Interviewer: This site mixes exposed hydrophobic side chains with arginines and glutamates, mostly on helices. How does a nanobody cover the greasy surface while accommodating both charges? The target comes from epidermal growth factor receptor kinase substrate 8-like protein 3.

Target: APFPGLARALYEFRGRNPQELSVRMGDTLQVLDQRKKWWLVQDSQGEKGYVPSNILEPLGQGPPNLHPNSSPAEVTAWLKDKGFSRVTVRCLGVLTGHQLLQMSPEELRAVCPEEWRRVLFKLSSVRTSLGVRD

Starting nanobody: QVQLQESGGGLVQPGGSLRLSCAASGSISSFIAMGWYRQAPGKQREQVATIFSDGDTDYADSVKGRFTISRDNAKNTVYLQMNSLKPEDTAVYYCNAATLTPRRLLFASWGQGTQVTVSS

The predicted pose of the binder on its target:
């Protein structure tokens, strides 16, 4: 797939050496070079550095990611990408990422009785990647 | 709190028709979705038909072409017209509705169910 020119930081990252760039959640970055686990990016101030690829969302390319700042449109895109039914997508896609991530199993079951376990499983994977827990 | 009341279930022969109704205690024009699920003994509750706030619909593959969901906003009622009924359609049919509260909490309401039995 073609590399994107821009990416959005999904999480805060604090650079730990001069080669790494500190970024805040939501920052838009220009992608300059893509290596497997580290991408060279440039922020709006012109500063360059490496950032872990797993915290970057390429704009307009690749599968959508879910994070607390996801808009309802982005939540909708994520649900579609994971293959959920139209009813699940339309009902949960009214929520922001934060709102969706806060739903209890009981709430999910009431809204999407066929797929609530799959939704929980996919949300657990998102929660793991947001935190330092495996 | 939204209350949902189903009606229209019953016993019908294969090939027959039934129309289910779901009356809501409040305006249905504000709901994200309303629809019907069904559950046969020992089976998981499955989606049958859903109508969304914009009027778009979604159906389970097993009922496409035989069932039609519709709504009447003035009567706060959603209908399920079931034609060409088969024994495998036998189940308890539940109405449900999803709404986003003013505090942006997603909430689902469920009716108590109405029995549909398709048998000769």
């Amino acid at each position: 797939a073609p590399f994107p020119g821009l990416a959005r930081a999904l999480y805060e990252f604090r650079g730990r050496n001069p080669q790494e760039l500190s970024v805040r959640m939501g920052d838009t970055l220009q992608v300059l070079d893509q290596r497997k686990k580290w991408w060279l990016v440039q922020d709006s101030q012109g500063e360059k550095g490496y950032v872990p690829s797993n915290i970057l969302e390429p704009l307009g390319q690749g599968p959508p990611n879910l994070h607390p700042n996801s808009s309802p449109a982005e939540v909708t895109a994520w649900l579609k990408d994971k293959g959920f039914s139209r009813v699940t997508v339309r009902c949960l896609g009214v929520l922001t990422g934060h709102q969706l991530l806060q739903m209890s199993p009981e709430e999910l079951r009431a809204v999407c009785p066929e797929e609530w376990r799959r939704v929980l499983f996919k949300l657990s994977s998102v929660r793991t990647s947001l935190g330092v827990r495996d | 709190q939204v209350q949902l009341q189903e009606s229209g279930g019953g016993l019908v022969q294969p090939g027959g028709s039934l129309r289910l109704s779901c009356a809501a205690s409040g305006s249905i024009s504000s709901f994200i979705a309303m629809g019907w699920y069904r559950q046969a003994p020992g089976k998981q509750r499955e989606q049958v038909a859903t109508i969304f706030s914009d009027g778009d619909t979604d159906y389970a593959d097993s009922v496409k072409g035989r069932f039609t969901i519709s709504r009447d906003n003035a009567k706060n009622t959603v209908y399920l017209q079931m034609n060409s009924l088969k024994p495998e359609d036998t189940a308890v049919y539940y109405c449900n509705a999803a709404t986003l509260t003013p505090r942006r909490l997603l909430f689902a309401s469920w009716g108590q169910g109405t029995q549909v039995t398709v048998s000769s």

Designer: Every structure and outcome here comes from computation, with nothing measured in an assay. Numbering runs sequentially along each chain, without an antibody scheme. Each round is compared with the parent sequence, the best design so far.

Interviewer: How do T50W and A108V affect the bound state?

Designer: It is predicted to be greatly destabilised. Trp50 keeps target Val87 and adds Cys91, while Val108 stays against target Ala110 and Val111. However, binder Ile32 loses target Cys91 and binder Leu106 loses target Leu92, suggesting that the added bulk displaces neighbours.

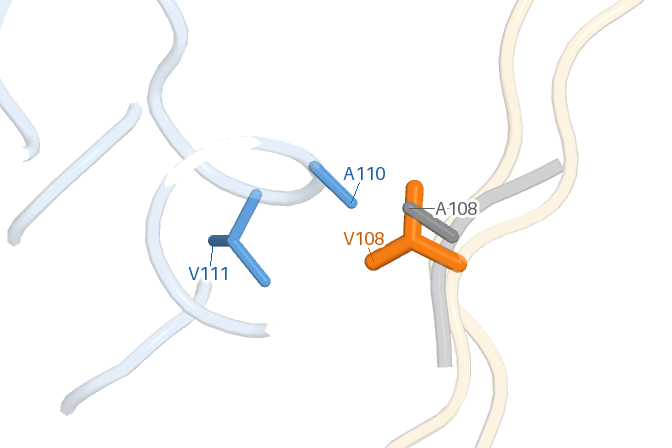
A108V beside target Ala110 and Val111, with the old side chain gray, the new orange and the target blue. Dashes in these pictures mark polar contacts in a single prediction; only those that persist from model to model count as bonds in the text.

Interviewer: Are D54E, N96L and L106V favourable or unfavourable?

Designer: Unfavourable, as modelled. Glu54 keeps the salt bridge to target Arg90, and binder position 96 stays peripheral. The shorter Val106 loses target Leu92 and Met103, and binder Leu100 and Arg104 both release target Val94. Poorer packing is the likely cost.

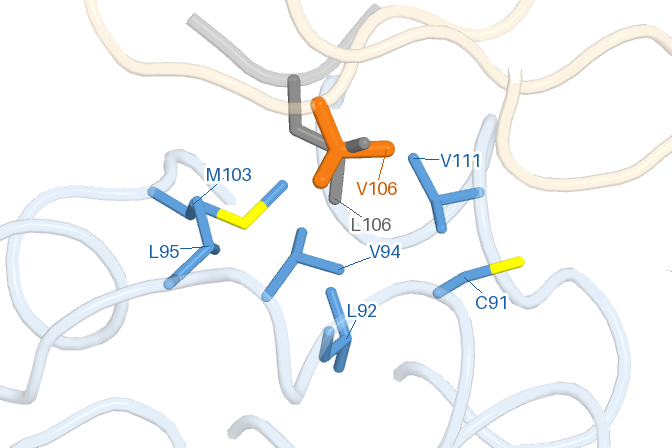
L106V among target Leu92, Leu95, Met103 and Val111.

Interviewer: What do F52M and D58N do to recognition?

Designer: Predicted recognition suffers badly. Met52 retains target Arg90 but loses Val87. Neutral Asn58 picks up that valine while giving up the salt bridge and packing with target Arg86. Either the missing ring or the missing charge could matter.

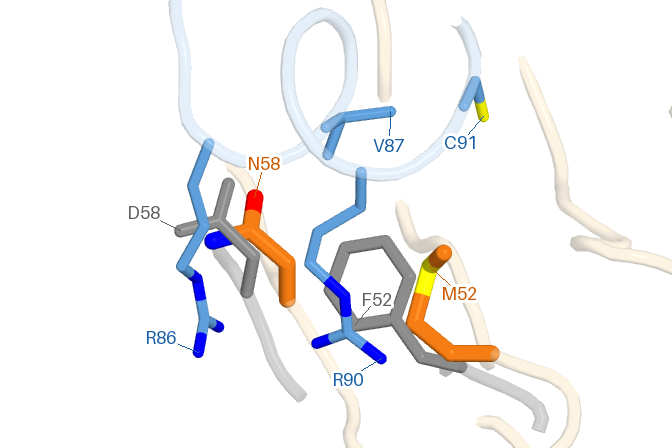
F52M and D58N beside target Arg86, Val87 and Arg90.

Interviewer: What's the verdict on A33L, F52D and R104Y?

Designer: Much weaker predicted binding. No reliable placement emerges, so the new contacts are unknown. In the parent sequence, Ala33 grazes target Cys91, Phe52 covers target Val87 and Arg90, and Arg104 hydrogen-bonds to target Val94's backbone. Aspartate seems a poor replacement for that ring.

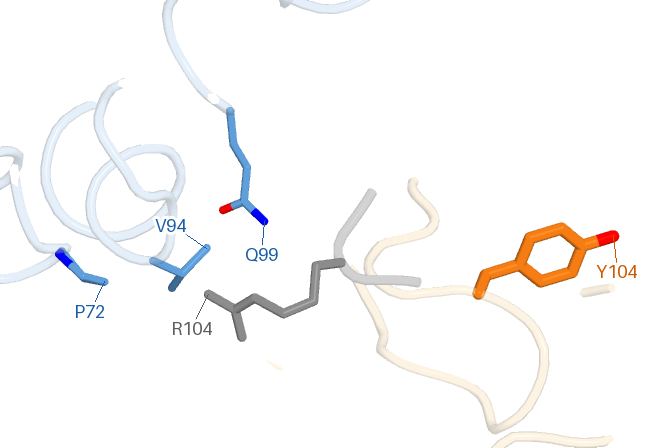
R104Y laid onto the parent pose, near target Val94 and Gln99.

Interviewer: How does the bound state respond to D54G and L100G?

Designer: It is strongly destabilised in the prediction. The geometry is uncertain, but glycines can supply neither Asp54's salt bridge to target Arg90 nor Leu100's packing against target Val94.

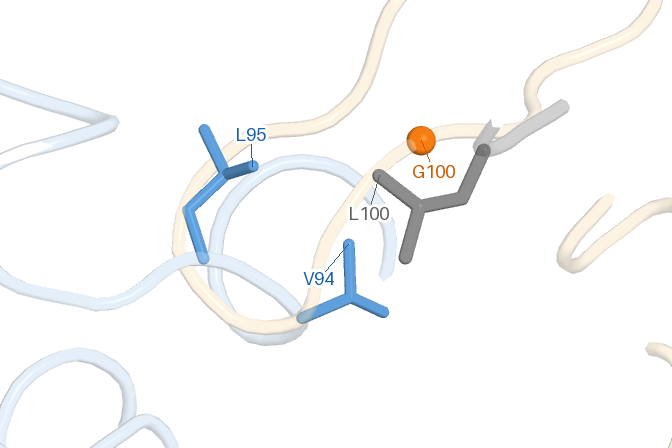
L100G laid onto the parent pose, near target Val94 and Leu95.

Interviewer: Do I32V, T50V and L106I help or hinder binding?

Designer: They are predicted to hinder it severely. Val32 keeps target Val94 but loses Cys91. Val50 still meets target Val87, now also touched by binder Asp58. Ile106 trades target Leu92 and Val111 for Cys91, so where this side chain branches may matter.

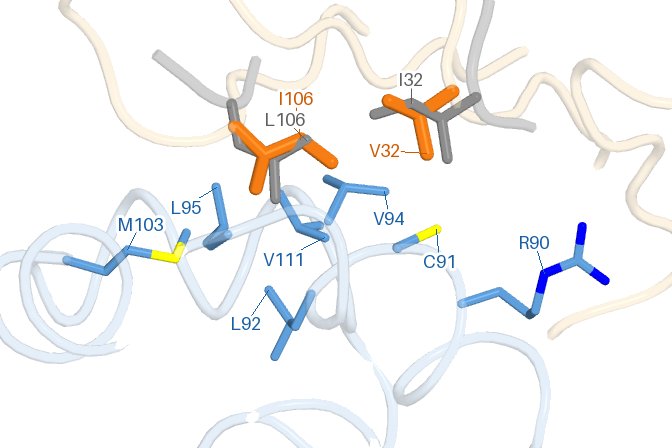
L106I and I32V around target Cys91, Leu92, Val94 and Val111.

Interviewer: How is recognition with D54E and L106I?

Designer: Far poorer, by computation. Asp54 normally pairs with target Arg90, and Leu106 sits among target Leu92, Leu95, Met103 and Val111. The variant cannot be placed reliably, so its contacts offer no explanation.

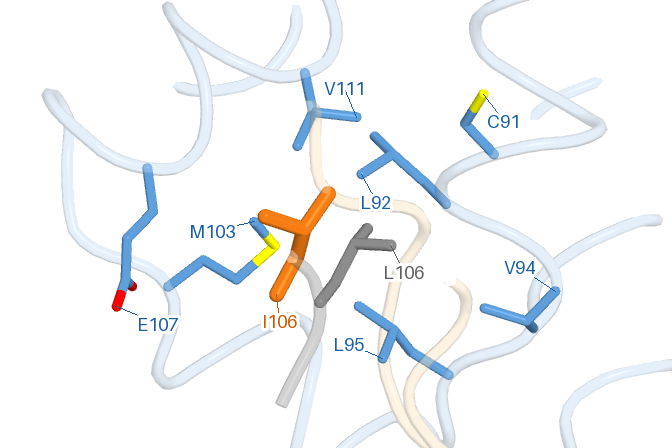
L106I laid onto the parent pose, among target Leu92, Leu95 and Val111.

Interviewer: Your verdict on T57N and R104G?

Designer: Favourable: predicted binding improves. Asn57 preserves the backbone hydrogen bond to target Arg86. Gly104 gives up the bond to target Val94 and only brushes Leu95 and Gln99. The contacts don't explain the gain, though glycine might relax the CDR3 loop. Both substitutions enter the parent sequence.

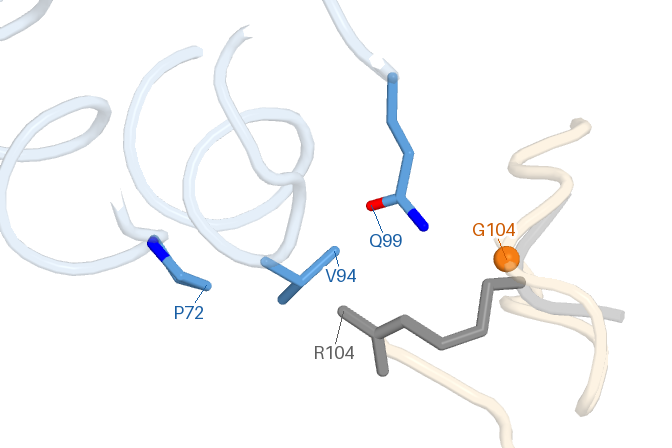
R104G near target Pro72, Val94 and Gln99.

Interviewer: How would you characterise the bound state with N57L and L100F?

Designer: Greatly destabilised, as modelled. Yet Leu57 keeps the backbone bond to target Arg86, Phe100 adds target Leu95 to Val94, and binder Gln47 gains target Val87. These contacts leave the decline unexplained.

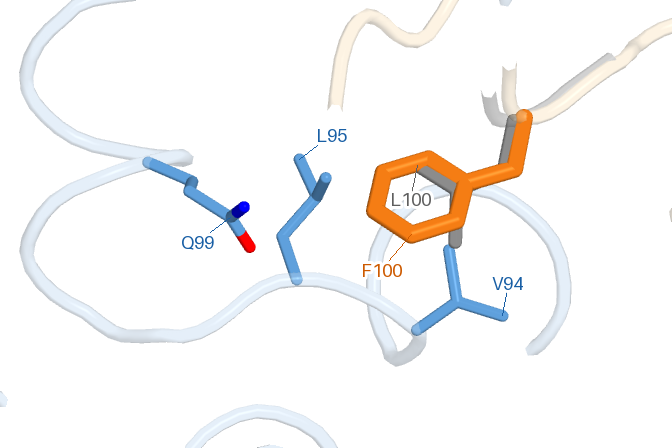
L100F beside target Val94, Leu95 and Gln99.

Interviewer: Favourable or unfavourable for I32V and L105K?

Designer: Favourable in the prediction. Val32, in CDR1, rests against target Val94 as isoleucine does. Leu105 only skims target Glu107, whereas Lys105 forms a salt bridge with it, and binder Gln47 gains target Val87. The charge pair is a plausible cause, though it isn't isolated. Both substitutions carry forward.

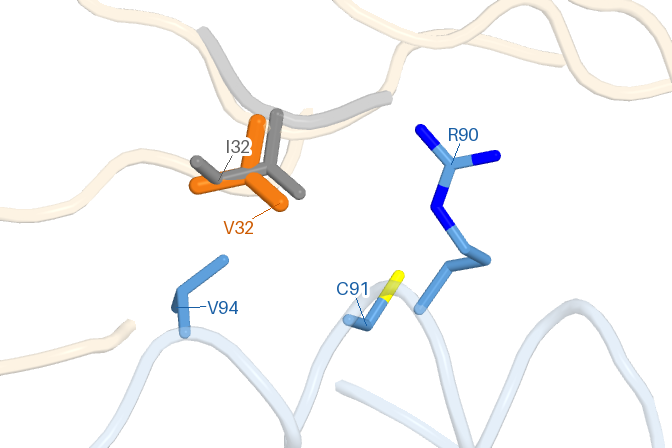
I32V beside target Arg90, Cys91 and Val94.

Interviewer: Can you help me understand recognition with V32W and L106M?

Designer: It is expected to suffer. Trp32 keeps target Val94, adding Cys91 and a hydrogen bond to Arg90's backbone. Met106 holds target Leu95 and Val111 but loses Leu92, which may outweigh those additions.

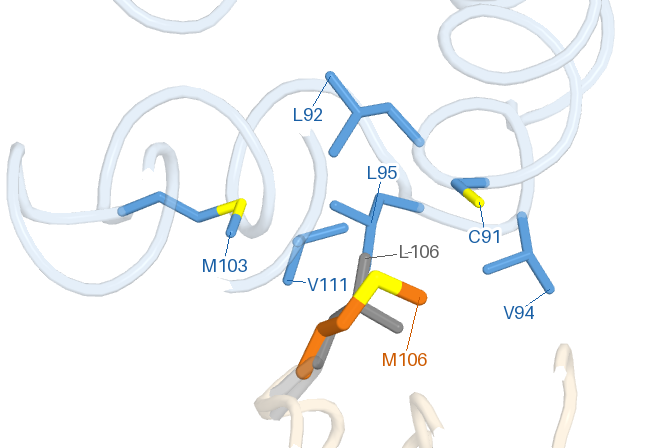
L106M among target Leu92, Leu95 and Val111.

Interviewer: What's the verdict on N57P and A108L?

Designer: Unfavourable, with much weaker computed binding. Pro57 retains the backbone bond to target Arg86, and Leu108 still meets target Ala110 and Val111. But binder Leu106 loses target Leu92, and binder Glu46 approaches the like-charged target Glu114. Bulk at 108 may shift the interface.

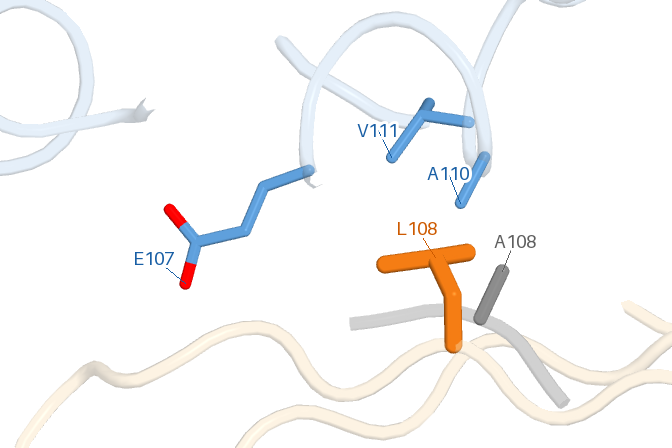
A108L beside target Glu107, Ala110 and Val111.

Interviewer: What happens to the bound state with F52V and A108V?

Designer: The prediction is a large destabilisation, with no trustworthy geometry. Valine may be too small to replace Phe52 across target Val87 and Arg90, yet too bulky where Ala108 meets target Ala110 and Val111.

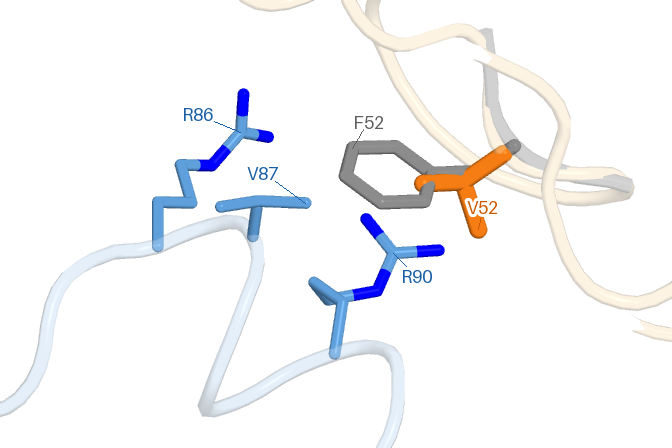
F52V laid onto the parent pose, near target Arg86, Val87 and Arg90.

Interviewer: Are D54P, L100Q and L106E favourable or unfavourable?

Designer: Strongly unfavourable, as computed, and the pose is unresolved. Proline removes the charge paired with target Arg90, glutamine puts a polar group where Leu100 meets target Val94, and glutamate replaces the leucine facing target Leu92, Leu95 and Val111. Each could be costly.

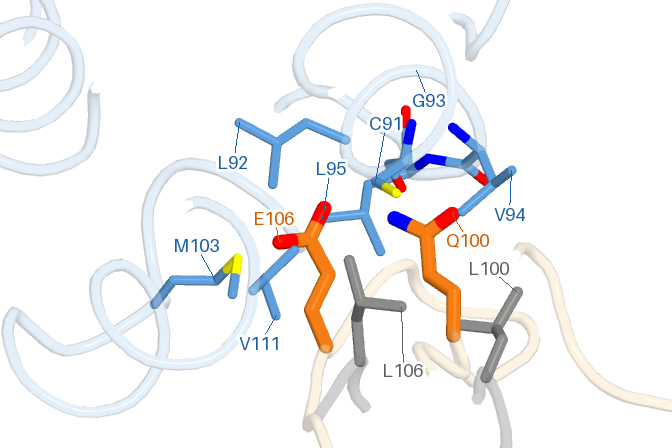
L106E and L100Q laid onto the parent pose, near target Leu92, Val94 and Leu95.

Interviewer: How do F52Y and R103S affect recognition?

Designer: Predicted recognition looks essentially the same. Tyr52 keeps target Arg90 but loses Val87, and binder Asn57 loses its bond to target Arg86. Ser103, like the arginine, hardly reaches target Gln99. Keeping an aromatic ring at 52 may be enough. The parent sequence stays.

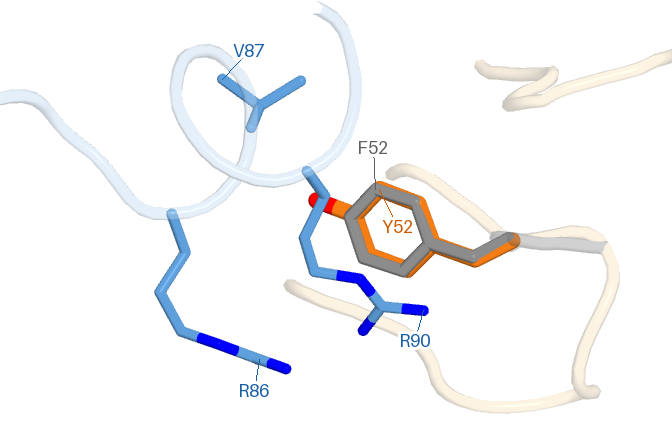
F52Y beside target Arg86, Val87 and Arg90.

Interviewer: And the verdict on K105Y and L106S?

Designer: Predicted binding is far weaker, with no dependable placement. Tyrosine cannot reproduce lysine's salt bridge to target Glu107, and small, polar serine probably cannot cover target Leu92, Leu95 and Val111.

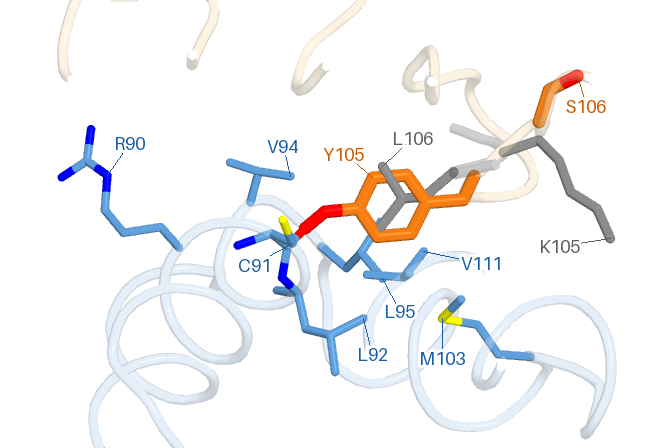
K105Y and L106S laid onto the parent pose, near target Leu92, Leu95 and Val111.

Interviewer: How do A98V, F107L and A108G affect the bound state?

Designer: It is predicted to be stabilised. Ala98 only grazes target Cys91, whereas Val98 packs against both Cys91 and Val111. Leu107, like phenylalanine, scarcely meets target Val111, and Gly108 keeps just a light touch on target Ala110 and Val111. Valine may fill a gap while glycine makes room. All three are kept.

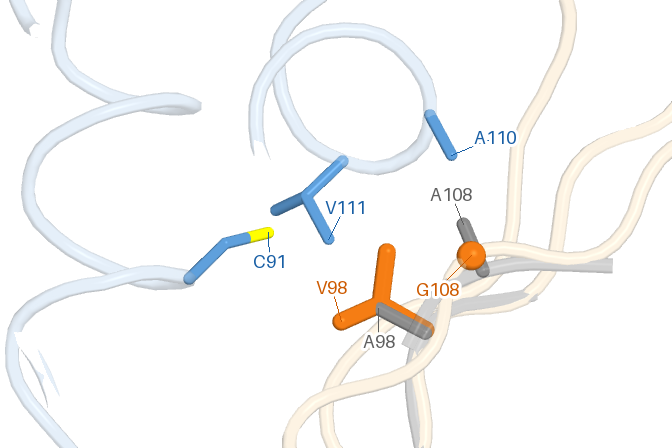
A108G and A98V beside target Cys91, Ala110 and Val111.

Interviewer: Which design is best overall?

Designer: The one carrying I32V, T57N, A98V, R104G, L105K, F107L and A108G. It is predicted to bind far better than the start, with a confidently modelled interface.

Final sequence: QVQLQESGGGLVQPGGSLRLSCAASGSISSFVAMGWYRQAPGKQREQVATIFSDGDNDYADSVKGRFTISRDNAKNTVYLQMNSLKPEDTAVYYCNAVTLTPRGKLLGSWGQGTQVTVSS

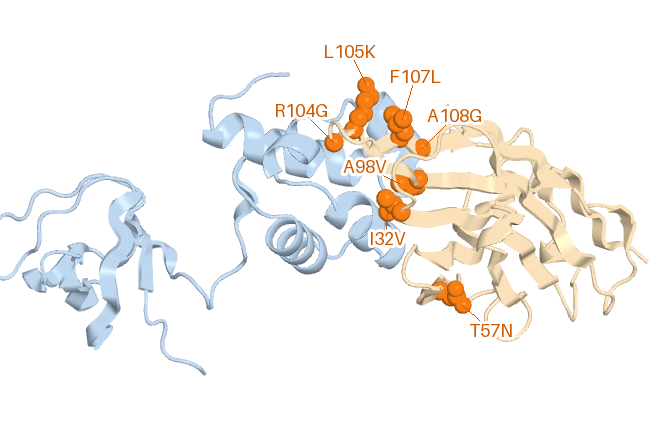
The final complex, with the target pale blue, the binder pale orange and the changed side chains as orange spheres.

Interviewer: What does this target want from a binder?

Designer: Substitutions always come in groups here, so individual preferences are inferences. The predictions favour acidic CDR2 residues, Asp54, Asp56 and Asp58, facing target Arg86 and Arg90, with an aromatic at binder position 52 and Thr50 against target Val87. In CDR3, they favour Lys105 opposite target Glu107.

Between the charges, they favour modest aliphatic side chains: binder Val32, Val98 and Leu100 around target Cys91 and Val94, and binder Leu106 among target Leu92, Leu95, Met103 and Val111. Framework Tyr37, Gln47 and Trp110 meet the target's Ala110, Pro113 and Glu114 region, though alternatives are untested.

Glycine appears to suit binder positions 104 and 108. The predictions argue against enlarging 108, losing the ring at 52, removing the paired charges, or replacing Leu100 or Leu106, even with other hydrophobic residues.